The nanobody covered a surface formed by the target's N-terminal strand, the face of a helix, and neighbouring strands and loops rich in aromatic and charged side chains. The target was a YbeY/UPF0054 family metalloprotein from Peronosporaceae.

Target sequence: MVQVSKALAGTRAALSPRALLKLQAQVQAMVRCLNCPGGPWDVGVMLTTDDHVQKLNRKFRKKDKPTDTLSFPFHKVRAPGRFPRVKTKEERYLGDIYISPAYVRRQCEDPELEEVTTLEERLPVLMAHGLCHLMG

Starting nanobody: EVQLVESGGGLVQPGGSLRLSCTTSTSLFSIDLMGWYRQAPGKQRELVASILDDDLPEYADSMKGRFTISRDNARNTVFLEMNNLTTEDTAVYYCNAKLFYEDGTNDRYWGQGTQVTVSS

Modelled complex:
């Protein structure tokens, strides 16, 4: 489920409702492709502010700066492609991903880039990278 | 293990208000992130609000600013104030606790949920 912080409303980091629906569908497709055992698995995705990501990064990673994404796995995965077997629906959870669209937009607008990319194009790539981190 | 007990749900008319409570079995100082989620029939469970141990609240944009999360560390209780309720707010509301570890993993715990029904 992709959730959006209220603090993003009306900012340059806001995504249109259409872009959010597309991103949600892309994330769900990626999770299905992981072929996790026991049924549909879920992931928590929060599009939030630089300030929120920075506070998480400071508190849990000892880095007092914003970043594009932070991932918090729910399970320890021993090797790529080896998912834990779980007993309950609540345990069919990959973990949480926090993303700052403001940070990502600044990356997209970097004048040193040879290619022009949009926030809408970068977010699915970051989601894929975040999902890989949740899997070990 | 953290145990969470929600209360305060019930039937309310549109435009009404409710306050939900979530009491934890351990000190709120030992829990990194408390949150409220909800799940309507046929829908995915969605974040409503969350609060860090330093009182920084985050709200889902979809709630339109009608909800307020708060915590009372002395009573190990987290609240959700819900105002201007509509039938679309009908759902089971779940309390959530997350603990983040230095190895990068987390634990999460759910309460049993409390039903909120908005109907005339």
């Amino acid at each position: 489920m992709v959730q959006v912080s209220k603090a993003l409303a009306g900012t340059r980091a806001a995504l249109s409702p259409r872009a959010l629906l597309k991103l949600q569908a892309q994330v769900q497709a990626m999770v299905r492709c992981l072929n996790c055992p026991g049924g549909p698995w879920d992931v928590g995705v929060m599009l939030t502010t630089d300030d929120h990501v920075q506070k998480l990064n400071r508190k849990f990673r000892k880095k007092d700066k914003p970043t594009d994404t932070l991932s918090f796995p729910f399970h320890k995965v021993r090797a790529p492609g080896r998912f834990p077997r779980v007993k309950t629906k609540e345990e069919r959870y990959l973990g949480d991903i926090y993303i700052s669209p403001a940070y990502v937009r600044r990356q997209c607008e970097d004048p040193e880039l040879e290619e022009v990319t949009t926030l809408e194009e970068r977010l699915p790539v970051l989601m894929a990278h975040g999902l890989c981190h949740l899997m070990g | 293990e953290v145990q969470l007990v929600e209360s305060g749900g019930g039937l309310v008319q549109p435009g009404g208000s409710l306050r939900l409570s979530c009491t934890t079995s351990t000190s709120l100082f030992s829990i990194d992130l408390m949150g409220w989620y909800r799940q309507a029939p046929g829908k995915q469970r969605e974040l409503v609000a969350s609060i860090l141990d330093d009182d920084l609240p985050e709200y889902a944009d979809s709630m339109k600013g009608r909800f307020t999360i708060s915590r009372d560390n002395a009573r190990n209780t987290v609240f959700l104030e819900m105002n201007n309720l509509t039938t679309e707010d009908t759902a089971v509301y779940y309390c959530n606790a997350k603990l983040f570890y230095e190895d990068g993993t987390n634990d999460r715990y759910w309460g049993q949920g409390t039903q909120v029904t908005v109907s005339s």

All structures and outcomes here are computational predictions, and none comes from an assay. Numbering is sequential along each chain, rather than by an antibody scheme. Every replacement was made in the binder, on the running best at the time.

## Trial 1: CDR3

G104F and R108L changed a glycine that grazed target R61 and S71–P73, and an arginine that lay against target F74 and Y93 and hydrogen-bonded to the E90 backbone. The variant ranked far lower, with no reliable pose. Leucine cannot make that side-chain bond, and phenylalanine may have crowded the loop.

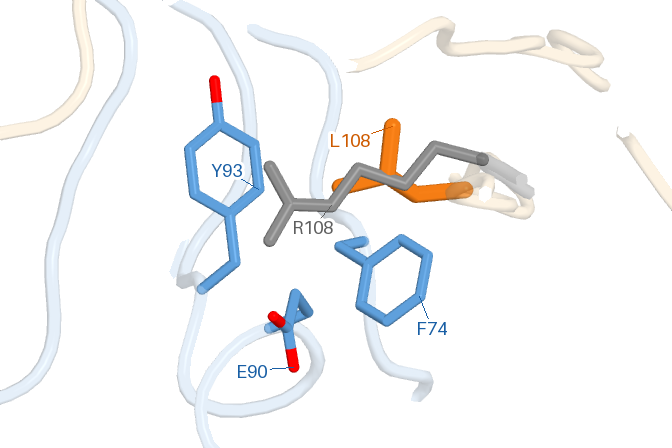
R108L beside target F74, E90 and Y93, with the old side chain gray, the new one orange and target residues blue. Dashes in these pictures mark polar contacts in a single prediction; the discussion ignores those that don't recur across predictions.

## Trial 2: CDR2 and CDR3

D53Y replaced a salt-bridge partner of target K59, while G104D put a charge on the lightly touching glycine. This pair scored far below the start and could not be placed confidently. Losing the bridge or glycine's flexibility could have been responsible.

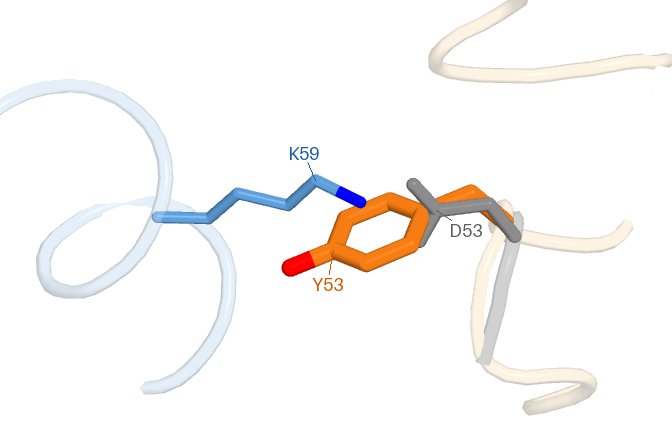
D53Y near target K59, with the variant laid onto the earlier pose.

## Trial 3: Positions 52, 102 and 103

L52K and E102D altered residues that brushed target L56 and K62, respectively, and D103F replaced the aspartate paired with target K76. The design ranked far worse, and its binding mode was uncertain. Removing an acid and adding a lysine plausibly suited this lysine-rich surface poorly.

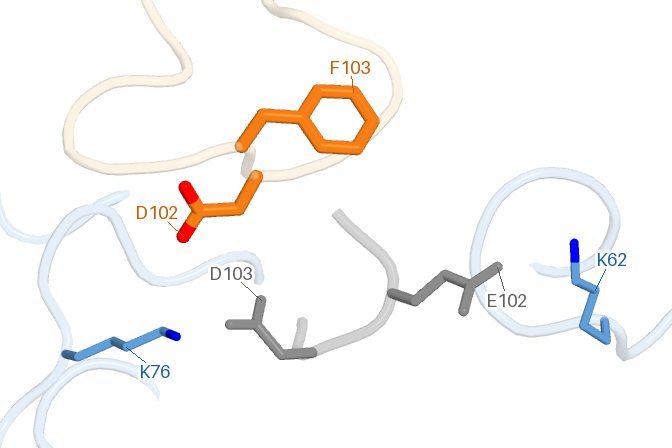
D103F and E102D near target K62 and K76, laid onto the earlier pose.

## Trial 4: Positions 53 and 100

D53Y, at the bridge to target K59, was combined with F100T, whose original ring rested on target F60 and F72. Together they were predicted to destabilize the complex greatly. No dependable pose emerged, perhaps because a charge pair and aromatic packing were removed at once.

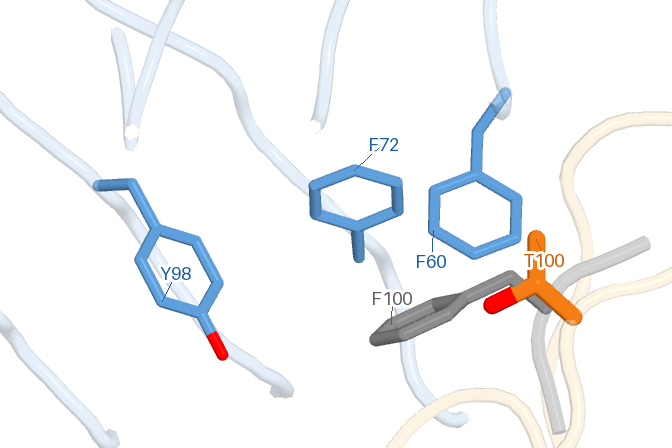
F100T near target F60, F72 and Y98, laid onto the earlier pose.

## Trial 5: Positions 103 and 104

D103W exchanged the partner of target K76 for tryptophan, and G104T added a branched side chain where glycine skimmed the target. The result scored far below the start, without a trustworthy pose. The loop may have needed its acid, its glycine or both.

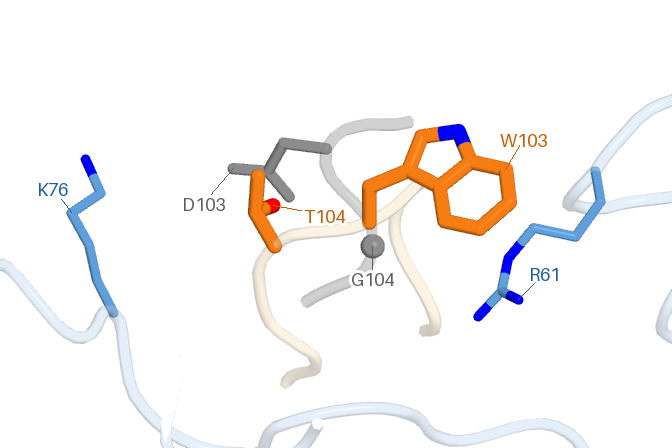
G104T and D103W with target R61 and K76.

## Trial 6: Positions 98 and 105

In CDR3, K98L replaced the lysine paired with target D96, and T105M a threonine lying against target K76. This variant ranked far lower and gave no convincing pose. Leucine could have left D96 without a compensating charge, though methionine's effect was not separated.

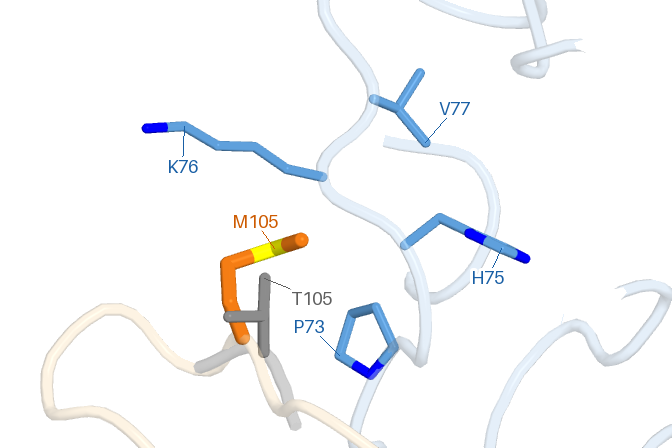
T105M with target P73, H75, K76 and V77.

## Trial 7: Positions 58 and 107

E58L changed a CDR2 glutamate that hydrogen-bonded to target S5 and leaned on H52. D107S changed a CDR3 residue at the edge of target F74. The pair ranked higher and became the running best.

L58 packed against target S5, M46 and H52, S107 remained peripheral, and binder D54 gained a salt bridge to target K55. Nonpolar contact with M46 may have helped, but neither replacement was tested alone.

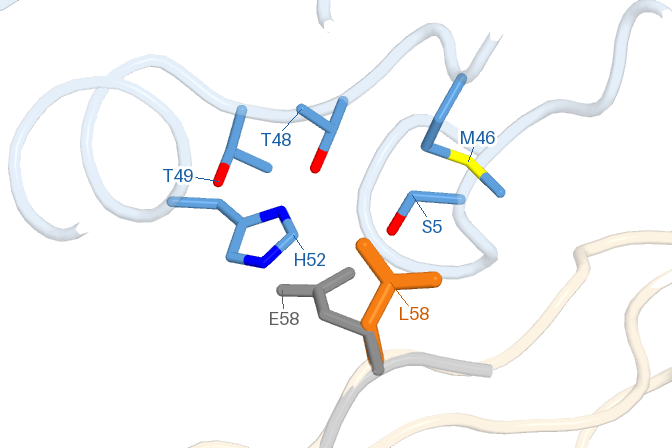
E58L among target S5, M46, T48, T49 and H52.

## Trial 8: CDR1 and position 107

F29S altered a residue with no lasting target contact, while L33I and S107L altered ones that grazed target Y98 and F74, respectively. The design scored far above the running best, and all three were carried forward.

The new residues still made little or no contact. Binder K98 and F100 now packed on target F74, while D54's bridge and some of N106's backbone bonds disappeared. An indirect adjustment of the loops is plausible, but the contacts did not explain so large a gain.

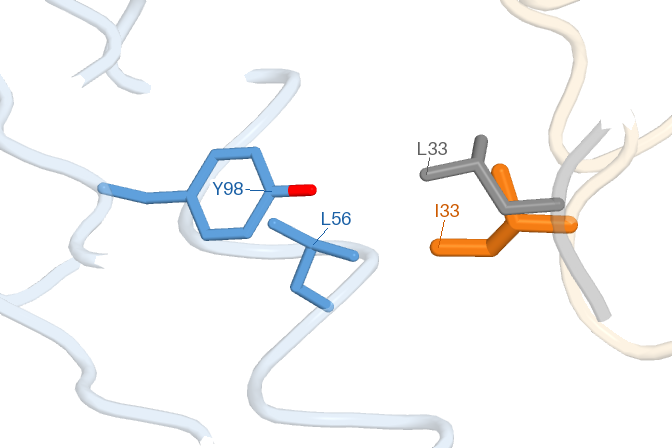
L33I beside target L56 and Y98.

## Trial 9: Positions 58 and 107

L58I moved the branch point of the side chain touching target S5, M46 and H52, and L107T shortened the one skimming target F74. The variant ranked worse. I58 retained only H52, and binder K98 and F100 left F74. Branching nearer the backbone may have restricted isoleucine's reach.

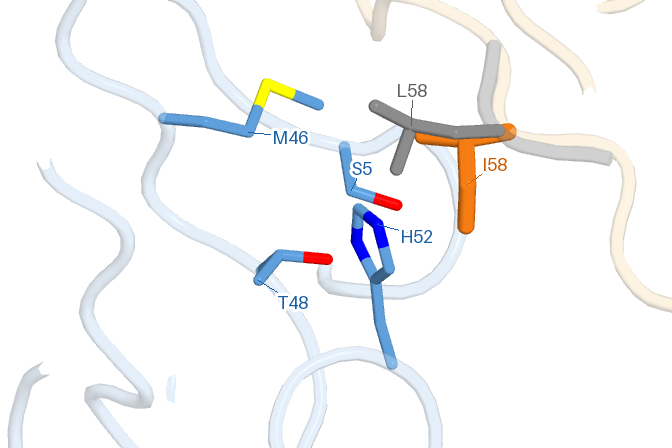
L58I with target S5, M46, T48 and H52.

## Trial 10: Positions 52, 56 and 100

L52I, L56I and F100I were made together. Binder L52 had packed on target L56, K59 and F60, binder L56 on target H52 and K55, and F100 on target F60, F72 and F74. The combination scored below the running best. I52 lost F60, I56 made no steady contact, and I100 lost F74, suggesting a poorer fit despite similar hydrophobicity.

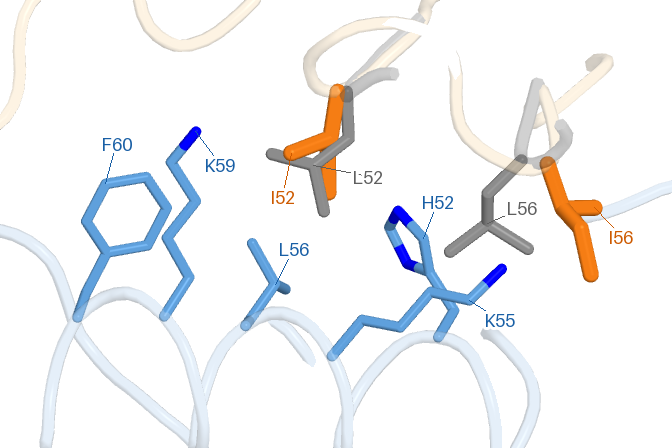
L52I and L56I along target H52, K55, L56, K59 and F60.

## Trial 11: CDR2

L56S replaced the leucine against target H52 and K55, and L58E restored glutamate where leucine met target S5, M46 and H52. The ranking was essentially unchanged, so neither was kept. S56 hydrogen-bonded to target K55, E58 regained its bond to S5 but lost M46, and binder D32 formed a bridge to target K59. Polar gains may have offset lost packing.

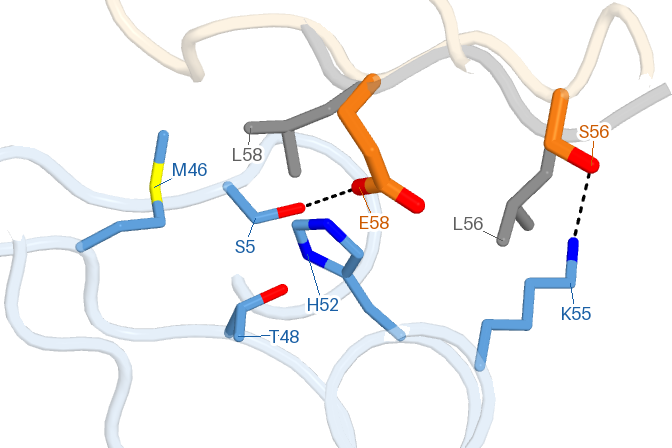
L58E and L56S with target S5, M46, H52 and K55.

## Trial 12: Positions 55 and 108

D55E lengthened an acid barely reaching target K55. R108F replaced the arginine contacting target F74, Y93 and the E90 backbone. The pair was predicted to destabilize the complex. E55 stayed marginal and F108 kept only F74, so the loss of arginine's reach and hydrogen bond was the likelier cause.

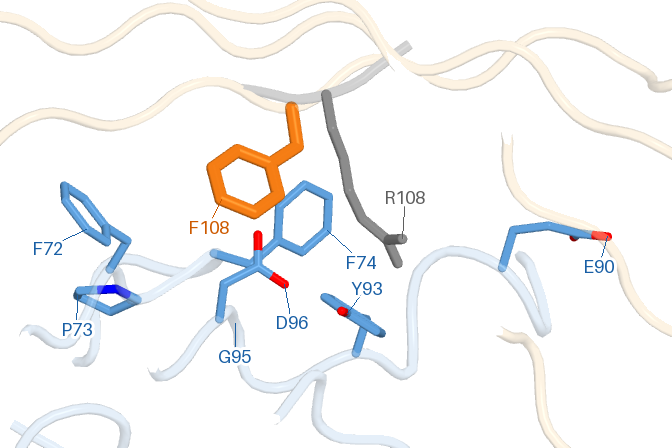
R108F near target F74, E90 and Y93.

## Trial 13: Positions 56 and 106

L56S, at the contact with target H52 and K55, was paired with N106F in CDR3, where asparagine touched target F74 and bonded to the P73 backbone. The design ranked better and became the running best.

F106 spread across target F72, P73, F74, G95 and D96, although binder K98 and F100 lost contact with F74. S56 again bonded to target K55, and binder D32 again bridged to K59. The ring probably suited this broad patch, but serine may have shared the credit.

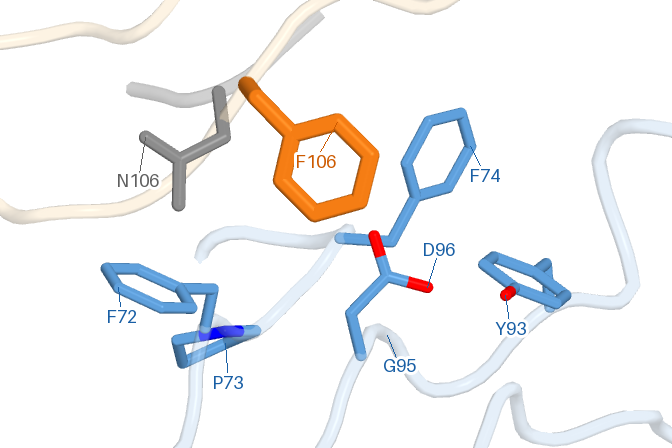
N106F against target F72, P73, F74, G95 and D96.

## Trial 14: Positions 56, 58 and 106

S56L and L58E restored the starting residues at the contacts with target K55 and with S5, M46 and H52. F106L replaced the ring spanning target F72–F74, G95 and D96. The variant scored far below the running best.

L106 bonded to target P73 through its backbone but no longer packed on P73 or G95. The K55 hydrogen bond, position 58's M46 contact and D32's bridge also vanished, so several losses probably added up.

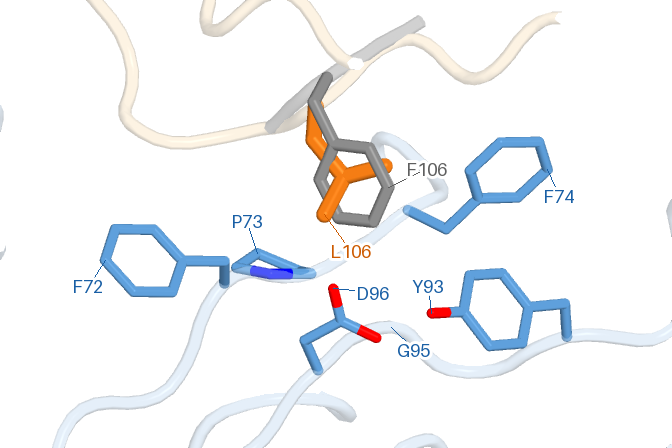
F106L with target F72, P73, F74, G95 and D96.

## Trial 15: Positions 52 and 59

L52F enlarged a CDR2 residue now resting on target K55, and Y59T replaced one whose backbone paired with target K6. The design ranked far lower. F52 packed on target L56, T59 only grazed V4 and K6, and binder L47 lost its backbone bond to target Q3. The replacements seem to have loosened the hold on the N-terminal strand.

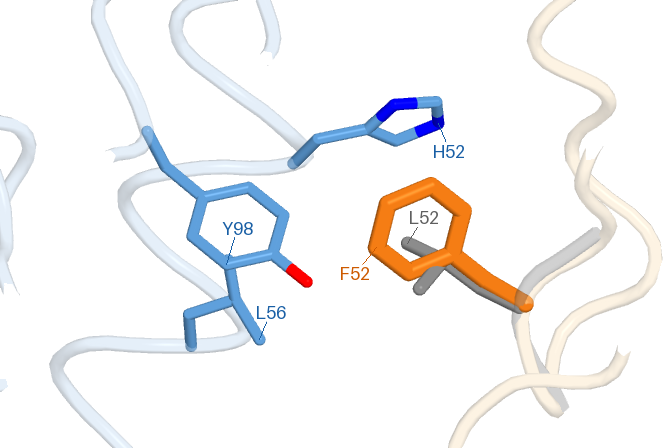
L52F near target H52, L56 and Y98, with the old binder laid onto the new pose.

## Trial 16: Positions 58 and 98

L58M changed the leucine on target S5, M46 and H52, and K98R the lysine paired with target D96. They were predicted to destabilize the complex substantially.

The pose shifted. M58 left H52 and reached target Q3 and V4, while R98 kept the bridge and bonded to target Y93. Framework Q44 and E46 lost target M1. The longer side chains may have displaced the binder despite making contacts of their own.

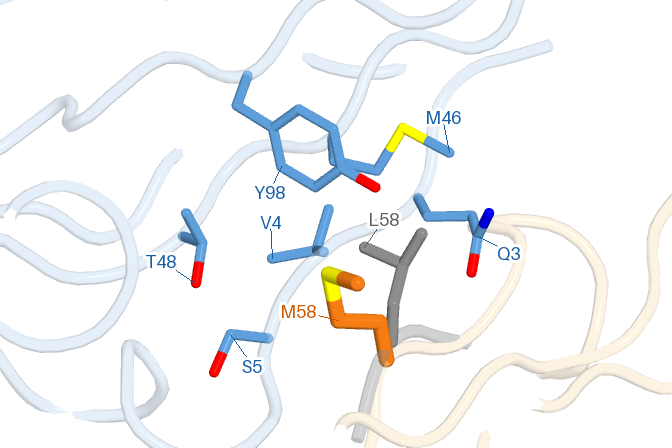
L58M near target Q3, V4, S5 and M46, with the old binder laid onto the new pose.

## Trial 17: Positions 32, 104 and 106

D32W replaced the CDR1 acid that bridged to target K59 and touched F60. G104Y and F106M changed the glycine skimming target F72 and P73 and the ring covering that patch. The variant ranked far worse.

W32 made no lasting contact, Y104 met target R61, and M106 packed only on F72, with a backbone bond to P73. The new contacts apparently could not repay the lost bridge and ring packing.

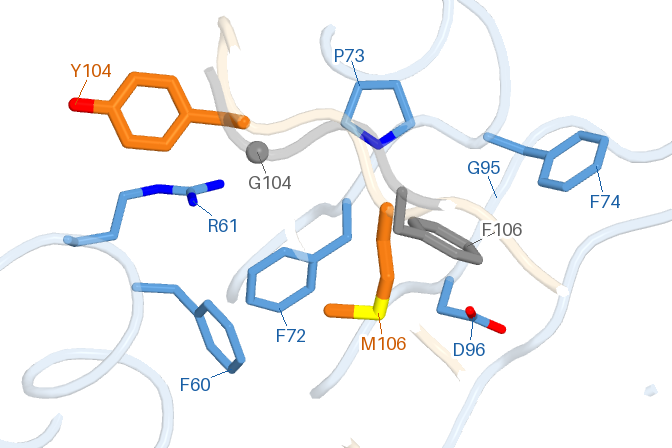
F106M and G104Y with target R61, F72, P73 and F74.

## Trial 18: Positions 32 and 53

D32R and D53E altered both aspartates paired with target K59. The design scored far below the running best. R32 brought positive charge close to that lysine, E53 lost steady contact, and the pose moved. Repulsion probably contributed, and keeping a negative charge at 53 did not preserve its bridge.

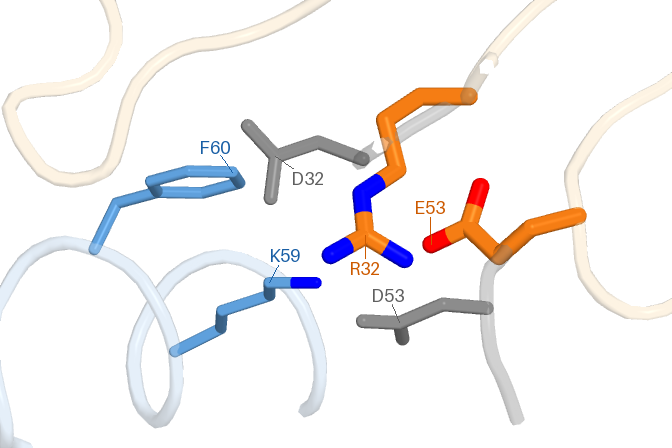
D32R and D53E beside target K59 and F60.

## What the target wants

The best design came from trial 13. It carried F29S, L33I, L56S, E58L, N106F and D107L, ranked far above the start, and had a confidently predicted interface.

Final nanobody: EVQLVESGGGLVQPGGSLRLSCTTSTSLSSIDIMGWYRQAPGKQRELVASILDDDSPLYADSMKGRFTISRDNARNTVFLEMNNLTTEDTAVYYCNAKLFYEDGTFLRYWGQGTQVTVSS

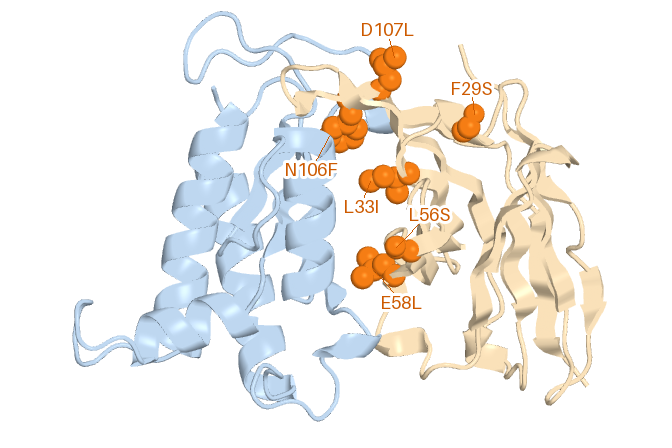
The final complex, with the target pale blue, the binder pale orange and side chains that differ from the start as orange spheres.

The predictions favor short acids at binder positions 32, 53 and 103, facing target K59 and K76, and lysine at 98 opposite D96. They favor phenylalanines at 100 and 106 over the target's F60 and F72–F74 patch, with arginine at 108 reaching Y93 and the E90 backbone. In CDR2, leucines suited 52 and 58 and serine suited 56, although glutamate at 58 was tolerated alongside that serine. Binder L47, Y59 and D61 held the target's N-terminal strand through backbone bonds.

They also favor retaining S29, I33 and L107, whose joint benefit remained unexplained, and the glycine at 104. Changes to avoid are positive charge near target K59, removal of these salt bridges, smaller replacements for the interface rings, and supposedly conservative swaps that alter reach or branching. Because replacements always came in combinations, each single-position preference remains an inference.